# Substitutions in an antibody Fv designed against a Mycolicibacterium holo-ACP synthase

The target was the malonate decarboxylase-specific holo-ACP synthase of Mycolicibacterium. Its site comprised several strands, neighbouring loops and a short helix near the C-terminus, mixing hydrophobic side chains with charged ones.

Target sequence: MSTTYVPLTLGELVAHLRELGDAPVRGLSGNVHSHRAFYDRSATEPTDDVRNGAWLAEAYSAEIDTPLPGYGGGQYRVSADKVVYYARYGHDGPVIIGFERAADGVHELVLLDDRYRL

Starting Fv: VH: QVQLQQSGAELMKPGASVKISCKATGYNIILHNMAWVKQRPGHGLEWIGEIVPLFDIANYNEKFKGKATFTADTSSNTAYMQLSSLTSEDSAVYYCARLNRAHDTLDYWGQGTTLTVSS VL: DIQMTQTTSSLSASLGDRVTISCRASQDIGNDVNWYQQKPDGTVKLLIYYASKLHSGVPSRFSGSGSGTDYSLTISNLEQEDIATYFCQQSYSYPYTFGGGTKLEIK

In silico complex, binder last:
């Protein structure tokens, strides 16, 4: 797996999760929504759950190109090309920049506040 | 498990500088931000700011700009706060705490470092 | 900056009691409230996040509630180890800020 930490698009997130296969990942819900009221941004709902990479990849893939109600009204369409924020629906949050395997073997998210992006 | 071990108590004179360390065990500090918090009687808890150890980027509460400087050494898994130009107003207990951005929580705290500045 | 107010600075209660500690924000903070316990020895632990979610390893006798500007921490079936000062903290906007604390003593 890459040791490079850069903002991931949803498509890049899915690709990484597929490579992880059966490996456990903490913090990903498989749910995508608009980021705040911005329809050119995607966010995933935070969770404490641990799920395997393959399951998560399928959950996120199933949402790509689907229309959803946007937070500010109207239609939001999930795109593989958008950077993924980690935020509750209607809230701000950091971007996902990578993964790190913890001592217990579970993969953890590496997160970066948007204001610190280089 | 996750522990943050701070350096010991300091007795300093006005005008000096002090550097407080915060060594993390049980996780790699690149996974989370590190926050610093000041506690004085009568002033409660004050957020000083945070560092992003992966990129050595700090964000300070405006109140503490010029007073506090954060650094991190990822090879030793240790964060640092330097306080400069000490005055009696800097006498306090200082905590480091892991800022978990998944939920925006200070989910593990160091034991605190007591700083006394006296003439 | 968002001001967090805990109007009660100290409380006395008996073992087995239910205690509620209040916290008010100077604006709507969208449930972005955390609660911390500081023991007399200075040890600080996270109890509750996002207004009502229990942090891992925290006893279920602790609970949080509220919305908008008004939040509270409830401790049911008070135990000796619950002697501490309790702080609320907003994580809605930078800089994050804390309430003044509520010191809990057991008679």
């Amino acid at each position: 797996m890459s040791t490079t930490y850069v903002p991931l698009t949803l498509g890049e997130l899915v690709a990484h999760l597929r490579e992880l296969g059966d490996a456990p990942v903490r913090g990903l819900s498989g749910n995508v929504h608009s980021h705040r009221a911005f329809y050119d941004r995607s966010a995933t709902e935070p969770t404490d759950d641990v799920r395997n990479g393959a399951w998560l990849a399928e959950a996120y893939s199933a949402e790509i190109d689907t229309p959803l109600p946007g937070y500010g009204g109207g239609q939001y369409r999930v795109s593989a090309d958008k950077v993924v924020y980690y935020a509750r629906y209607g809230h701000d949050g950091p971007v996902i920049i990578g993964f790190e395997r913890a001592a217990d073997g579970v993969h953890e998210l590496v997160l970066l506040d948007d204001r610190y992006r280089l | 498990q996750v522990q943050l071990q701070q350096s010991g108590a300091e007795l300093m004179k006005p005008g000096a500088s002090v550097k407080i360390s915060c060594k993390a065990t049980g996780y790699n500090i690149i996974l989370h931000n590190m926050a610093w918090v000041k506690q004085r009687p009568g002033h409660g808890l004050e957020w000083i700011g945070e560092i992003v150890p992966l990129f050595d980027i700090a964000n300070y509460n405006e109140k503490f700009k010029g007073k506090a400087t954060f650094t991190a050494d990822t090879s030793s898994n240790t964060a640092y706060m330097q306080l400069s130009s000490l005055t009696s107003e800097d006498s306090a207990v200082y905590y480091c705490a892991r800022l978990n951005r998944a939920h925006d929580t200070l989910d593990y705290w160091g034991q605190g470092t007591t700083l006394t500045v006296s003439s | 900056d968002i001001q967090m107010t805990q109007t009660t600075s100290s409380l006395s209660a008996s073992l087995g009691d239910r205690v509620t500690i209040s916290c008010r924000a100077s604006q709507d903070i969208g449930n972005d409230v955390n609660w911390y316990q500081q023991k007399p020895d200075g040890t600080v632990k996270l109890l509750i996040y996002y207004a009502s979610k229990l942090h891992s390893g925290v006893p279920s006798r602790f609970s949080g509630s509220g919305s908008g500007t008004d939040y509270s921490l409830t401790i049911s079936n008070l135990e000796q180890e619950d002697i501490a000062t309790y702080f609320c903290q907003q994580s809605y906007s930078y800089p994050y800020t804390f309430g003044g604390g509520t010191k809990l003593e057991i008679k």

All complexes were computer models, and all binding outcomes were predicted from them rather than measured. Numbering is sequential along each chain, with binder residues marked VH or VL.

In the starting model, the second heavy-chain loop lay against target Tyr5, Ile97, Leu112, Tyr116 and Leu118. VH Arg101 formed a salt bridge with target Asp113, while VH His103 and the light chain met target Asp48 and Arg88.

(1) VH Leu54Met was strongly disfavored by the calculation relative to the starting design. The leucine, in CDR-H2, had rested against target Tyr5. The variant could not be placed reliably on the target, so no new contacts were available to explain the loss.

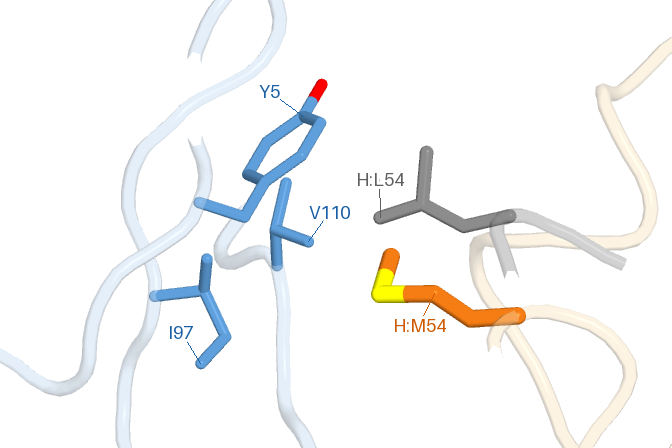
VH Leu54Met is shown with the old side chain in gray, the new one in orange, and target Tyr5, Ile97 and Val110 in blue. Throughout, dashed lines are the polar contacts of just the one model drawn; the text counts only contacts that most of the models share.

(2) VH Leu31Lys produced a large predicted loss. The CDR-H1 leucine had lain against target Glu100, and although lysine could in principle pair with that acid, no dependable binding orientation emerged. Complementary charge alone was apparently insufficient here.

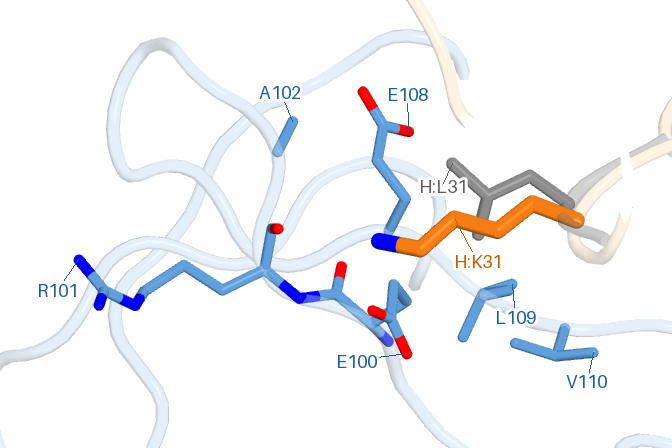
VH Leu31Lys is overlaid on the earlier pose near target Glu100, Glu108 and Val110.

(3) VH Leu31Gly with VH Ala102Val underperformed badly in silico. Glycine removed the side chain that had met target Glu100, while valine enlarged a CDR-H3 residue that had only grazed target Pro46, Tyr86 and Leu111. The resulting complex was uncertain, and neither substitution could be blamed separately.

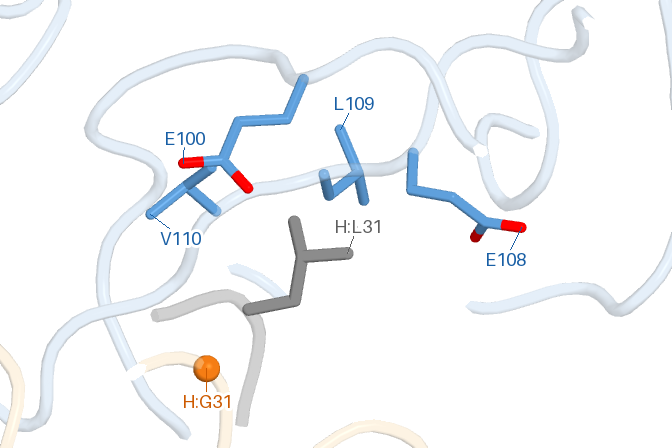
VH Leu31Gly is shown near target Glu100, Glu108, Leu109 and Val110.

(4) With VH Asn33Tyr, the modelled interface improved, and the variant replaced the starting design as the running best. The CDR-H1 asparagine had scarcely reached target Tyr116. Tyrosine lay against target Tyr116 and Asp113 and hydrogen-bonded to the backbone and side chain of the latter. Its longer, hydroxyl-tipped ring probably bridged a gap that asparagine could not. VH Arg101 also gained contact with target Pro94.

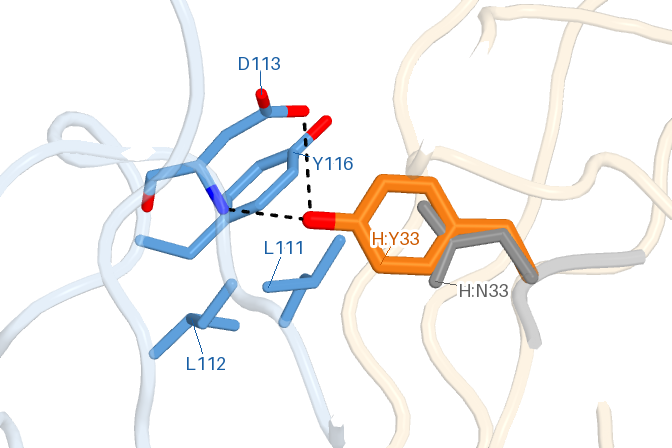
VH Asn33Tyr is shown beside target Leu111, Leu112, Asp113 and Tyr116.

(5) The combination of VH Tyr33Gly, VH Ile57Leu, VL Asp32Gly and VL Tyr50Leu was expected to hurt binding severely. It deleted the newly acquired ring and altered residues that had contacted target Tyr116 (VH Ile57), Arg88 (VL Tyr50) and, faintly, His91 (VL Asp32). No trustworthy arrangement was obtained. Losing VH Tyr33 plausibly contributed, but this round did not isolate it.

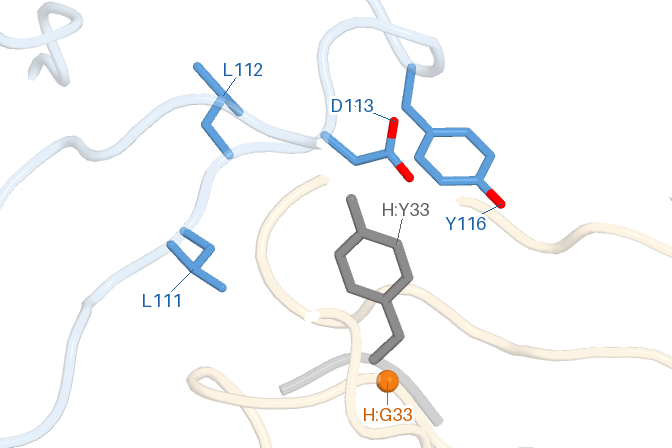
VH Tyr33Gly is shown beside target Leu111, Leu112, Asp113 and Tyr116.

(6) VH Leu31Asn, VH Asp56Gly, VL Gly30Ser and VL Tyr94Glu together gave a predicted gain and were all carried forward. VH Asn31 preserved the leucine's contacts with target Glu100 and Val110 while adding hydrogen bonds to target Tyr5 and Glu100. A compact amide may suit this partly polar spot better than long lysine or bare glycine. In CDR-L3, VL Glu94 formed a salt bridge with target Arg115, where tyrosine had made no lasting contact. VH position 56 remained free of steady contacts, and VL position 30 still only brushed target His91. Elsewhere, the VH Asn28 backbone gained a hydrogen bond to target Glu100, and VH Tyr33 lost its bond to the target Asp113 side chain. No single substitution could be credited.

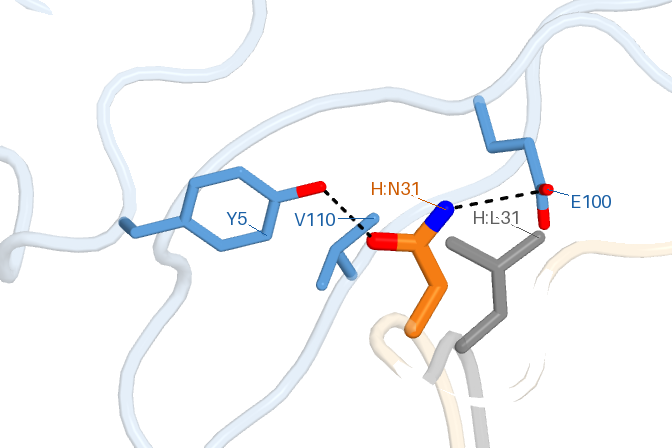
VH Leu31Asn is shown with target Tyr5, Glu100 and Val110.

(7) VH Asn59Ser with VL Glu94Asp was strongly disfavored. Both side chains became shorter, yet VL Asp94 retained the salt bridge to target Arg115, and VH Asn59 had only skimmed target Arg115 and Tyr116, the latter still within the serine's reach. VH Asn31 lost its hydrogen bond to target Tyr5, whereas VH Tyr33 regained its bond to target Asp113. These modest shifts did not explain so large a loss.

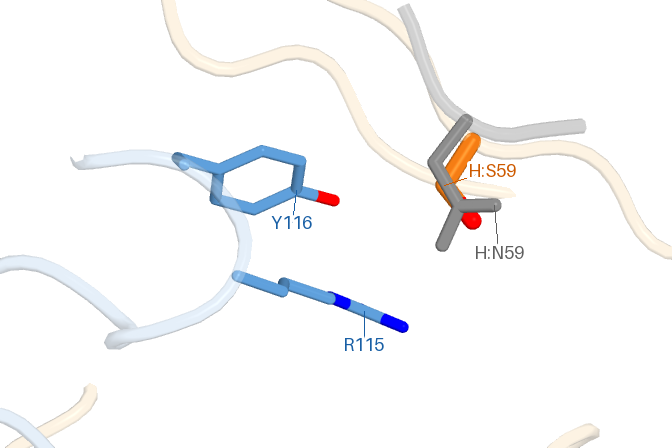
VH Asn59Ser is shown with target Arg115 and Tyr116.

(8) VH Leu99Ile with VH Ala102Arg outperformed the running best in silico, and both CDR-H3 substitutions were retained. Where alanine had hardly met the surface, arginine lay along target Arg26 and Tyr86, hydrogen-bonded to the target Thr47 backbone and formed a salt bridge with target Asp48. These contacts presumably outweighed repulsion from target Arg26. Target Arg88 exchanged a hydrogen bond with VH His103 for a salt bridge with VL Asp32, and VH Tyr33 recovered its bond to the target Asp113 side chain. VH position 99 made no persistent contact before or after, though an indirect contribution remained possible.

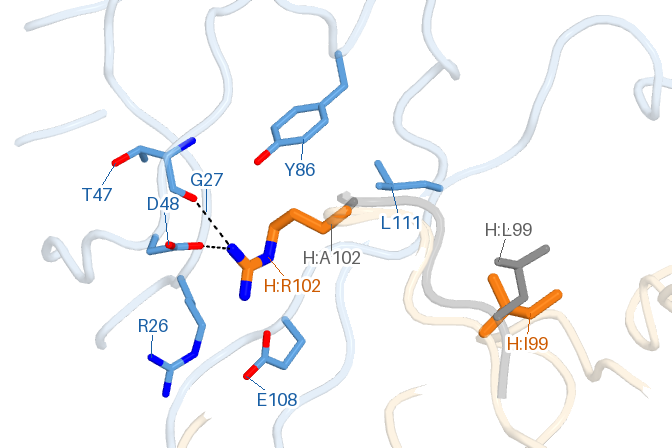
VH Ala102Arg and VH Leu99Ile are shown with target Arg26, Thr47, Asp48 and Tyr86.

(9) With VH Arg101Leu, the modelled interface deteriorated sharply. Leucine kept this CDR-H3 position against target Leu111 but gave up the salt bridge to target Asp113 and the contact with target Pro94. VH Tyr33 also lost a hydrogen bond to that aspartate, and VH Ile30 and VH Asn31 lost interactions with target Tyr5. Arginine's charge and reach thus appeared to matter beyond simple hydrophobic contact.

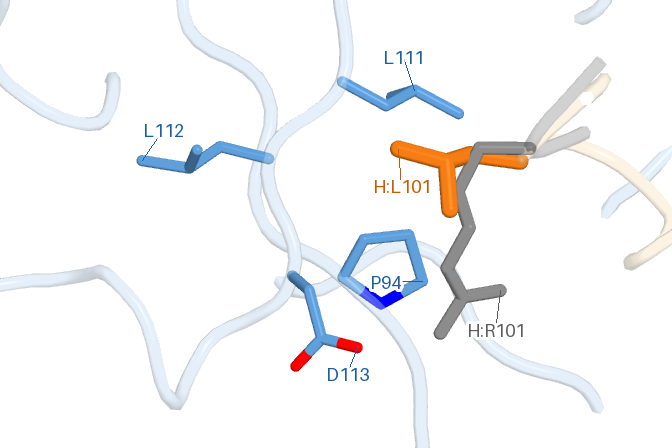
VH Arg101Leu is shown with target Pro94, Leu111, Leu112 and Asp113.

(10) Pairing VH Ile57Lys with VH Arg101Leu led to a large predicted loss. The salt bridge to target Asp113 vanished again. The CDR-H2 isoleucine had covered target Tyr116 and Leu118, whereas lysine only grazed the tyrosine. A charged residue seemed ill suited to that hydrophobic patch, but VH Arg101Leu alone had already caused a large loss.

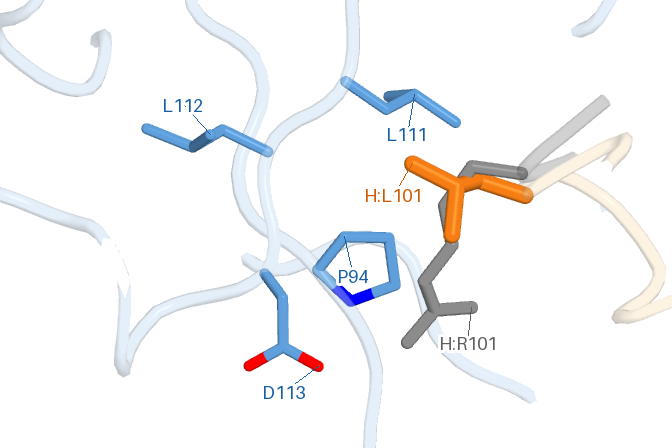
VH Arg101Leu is shown near target Pro94, Leu111 and Asp113.

(11) The calculation strongly disfavored VH Leu54Tyr with VL Tyr50Phe. VH Tyr54 contacted target Ile97 in place of target Tyr5, which also lost its interactions with VH Ile30 and VH Asn31 while gaining contact with VH Phe55. In CDR-L2, VL Phe50 stayed against target Arg88. The bulkier VH residue may have disturbed the fit around target Tyr5, although a cost from the missing VL hydroxyl could not be excluded.

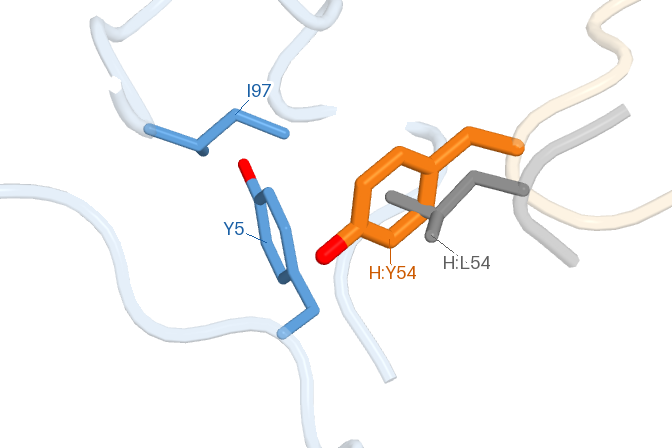
VH Leu54Tyr is shown with target Tyr5 and Ile97.

(12) VH Asn28Thr underperformed in silico. The CDR-H1 threonine kept the backbone hydrogen bond to target Glu100 and added another through its side chain. However, VH Ile30 and VH Asn31 lost their interactions with target Tyr5, VL Tyr49 no longer rested on target Asp48, and VH Glu50 approached the like-charged target Asp113. The local gain seemingly did not repay these wider costs.

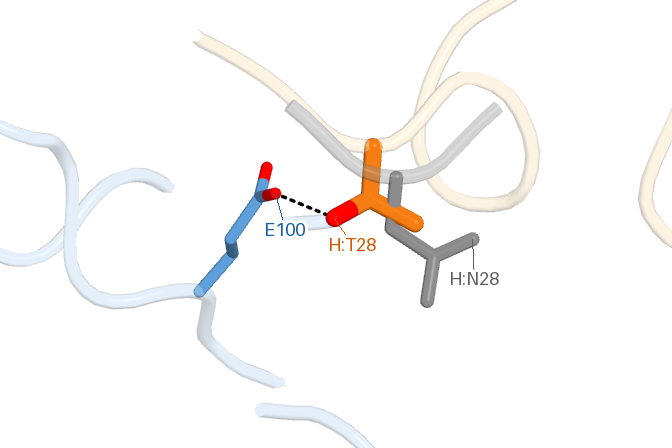
VH Asn28Thr is shown beside target Glu100.

(13) VH Leu54Met with VH Arg101Leu was expected to hurt binding. VH Leu101 again lacked the salt bridge to target Asp113, while methionine maintained contact with target Tyr5 and also reached target Ile97. The loss was milder than with VH Arg101Leu alone, suggesting partial compensation. Given round 1, the effect of methionine probably depended on the surrounding sequence.

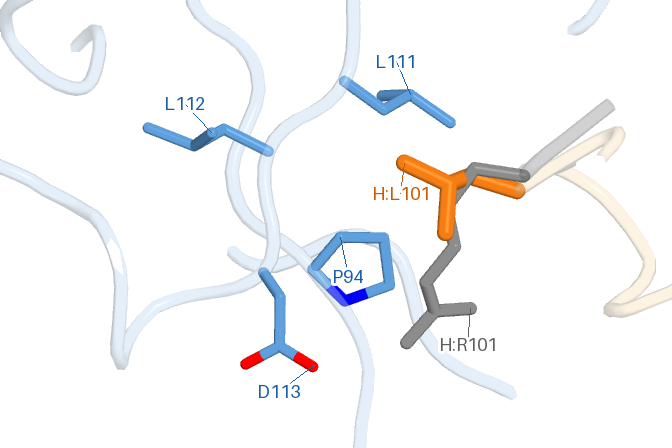
VH Arg101Leu is shown among target Pro94, Leu111, Leu112 and Asp113.

(14) VL His55Phe was essentially neutral in the calculation and was not retained. Neither side chain at this CDR-L2 position made sustained contact with the target, consistent with the lack of effect.

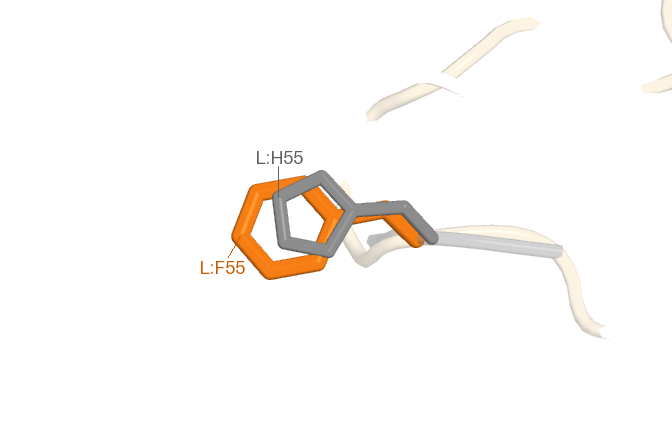
VL His55Phe is shown with no target residue close enough to be drawn.

The best design overall was that of round 8, which was predicted to bind far better than the start. It carried Leu31Asn, Asn33Tyr, Asp56Gly, Leu99Ile and Ala102Arg in VH, and Gly30Ser and Tyr94Glu in VL.

Final Fv: VH: QVQLQQSGAELMKPGASVKISCKATGYNIINHYMAWVKQRPGHGLEWIGEIVPLFGIANYNEKFKGKATFTADTSSNTAYMQLSSLTSEDSAVYYCARINRRHDTLDYWGQGTTLTVSS VL: DIQMTQTTSSLSASLGDRVTISCRASQDISNDVNWYQQKPDGTVKLLIYYASKLHSGVPSRFSGSGSGTDYSLTISNLEQEDIATYFCQQSYSEPYTFGGGTKLEIK

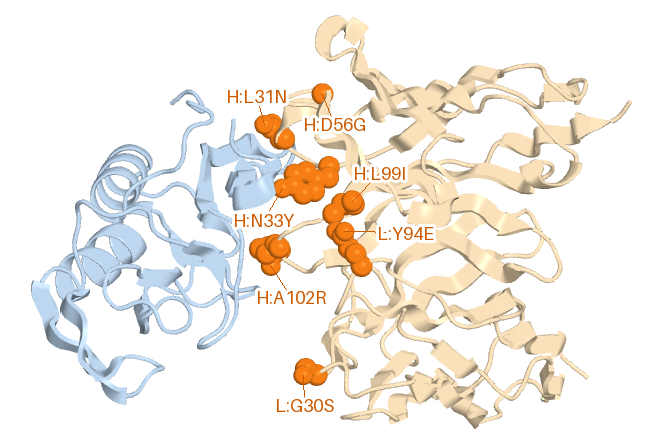
The final complex is shown with the target in pale blue, the binder in pale orange, and side chains that differ from the start as orange spheres.

The predictions favored a binder that engaged target Asp113 and Tyr116 through a hydroxyl-bearing aromatic ring at VH 33 and a long, positive side chain at VH 101, choices each supported by a single substitution. Evidence from combined substitutions also favored a compact amide at VH 31 near target Tyr5 and Glu100, arginine at VH 102 facing target Asp48, and glutamate at VL 94 facing target Arg115. Hydrophobic residues at VH 30, 52, 54, 55 and 57 covered target Tyr5, Leu112, Tyr116 and Leu118. The calculations argued against lysine at VH 31, leucine at VH 101 and threonine at VH 28 and, less directly, against glycine at VH 31 or 33, tyrosine at VH 54, and shortening VH 59 and VL 94 together. Disfavored variants repeatedly loosened the hold of CDR-H1 on target Tyr5, suggesting that new contacts should not come at its expense.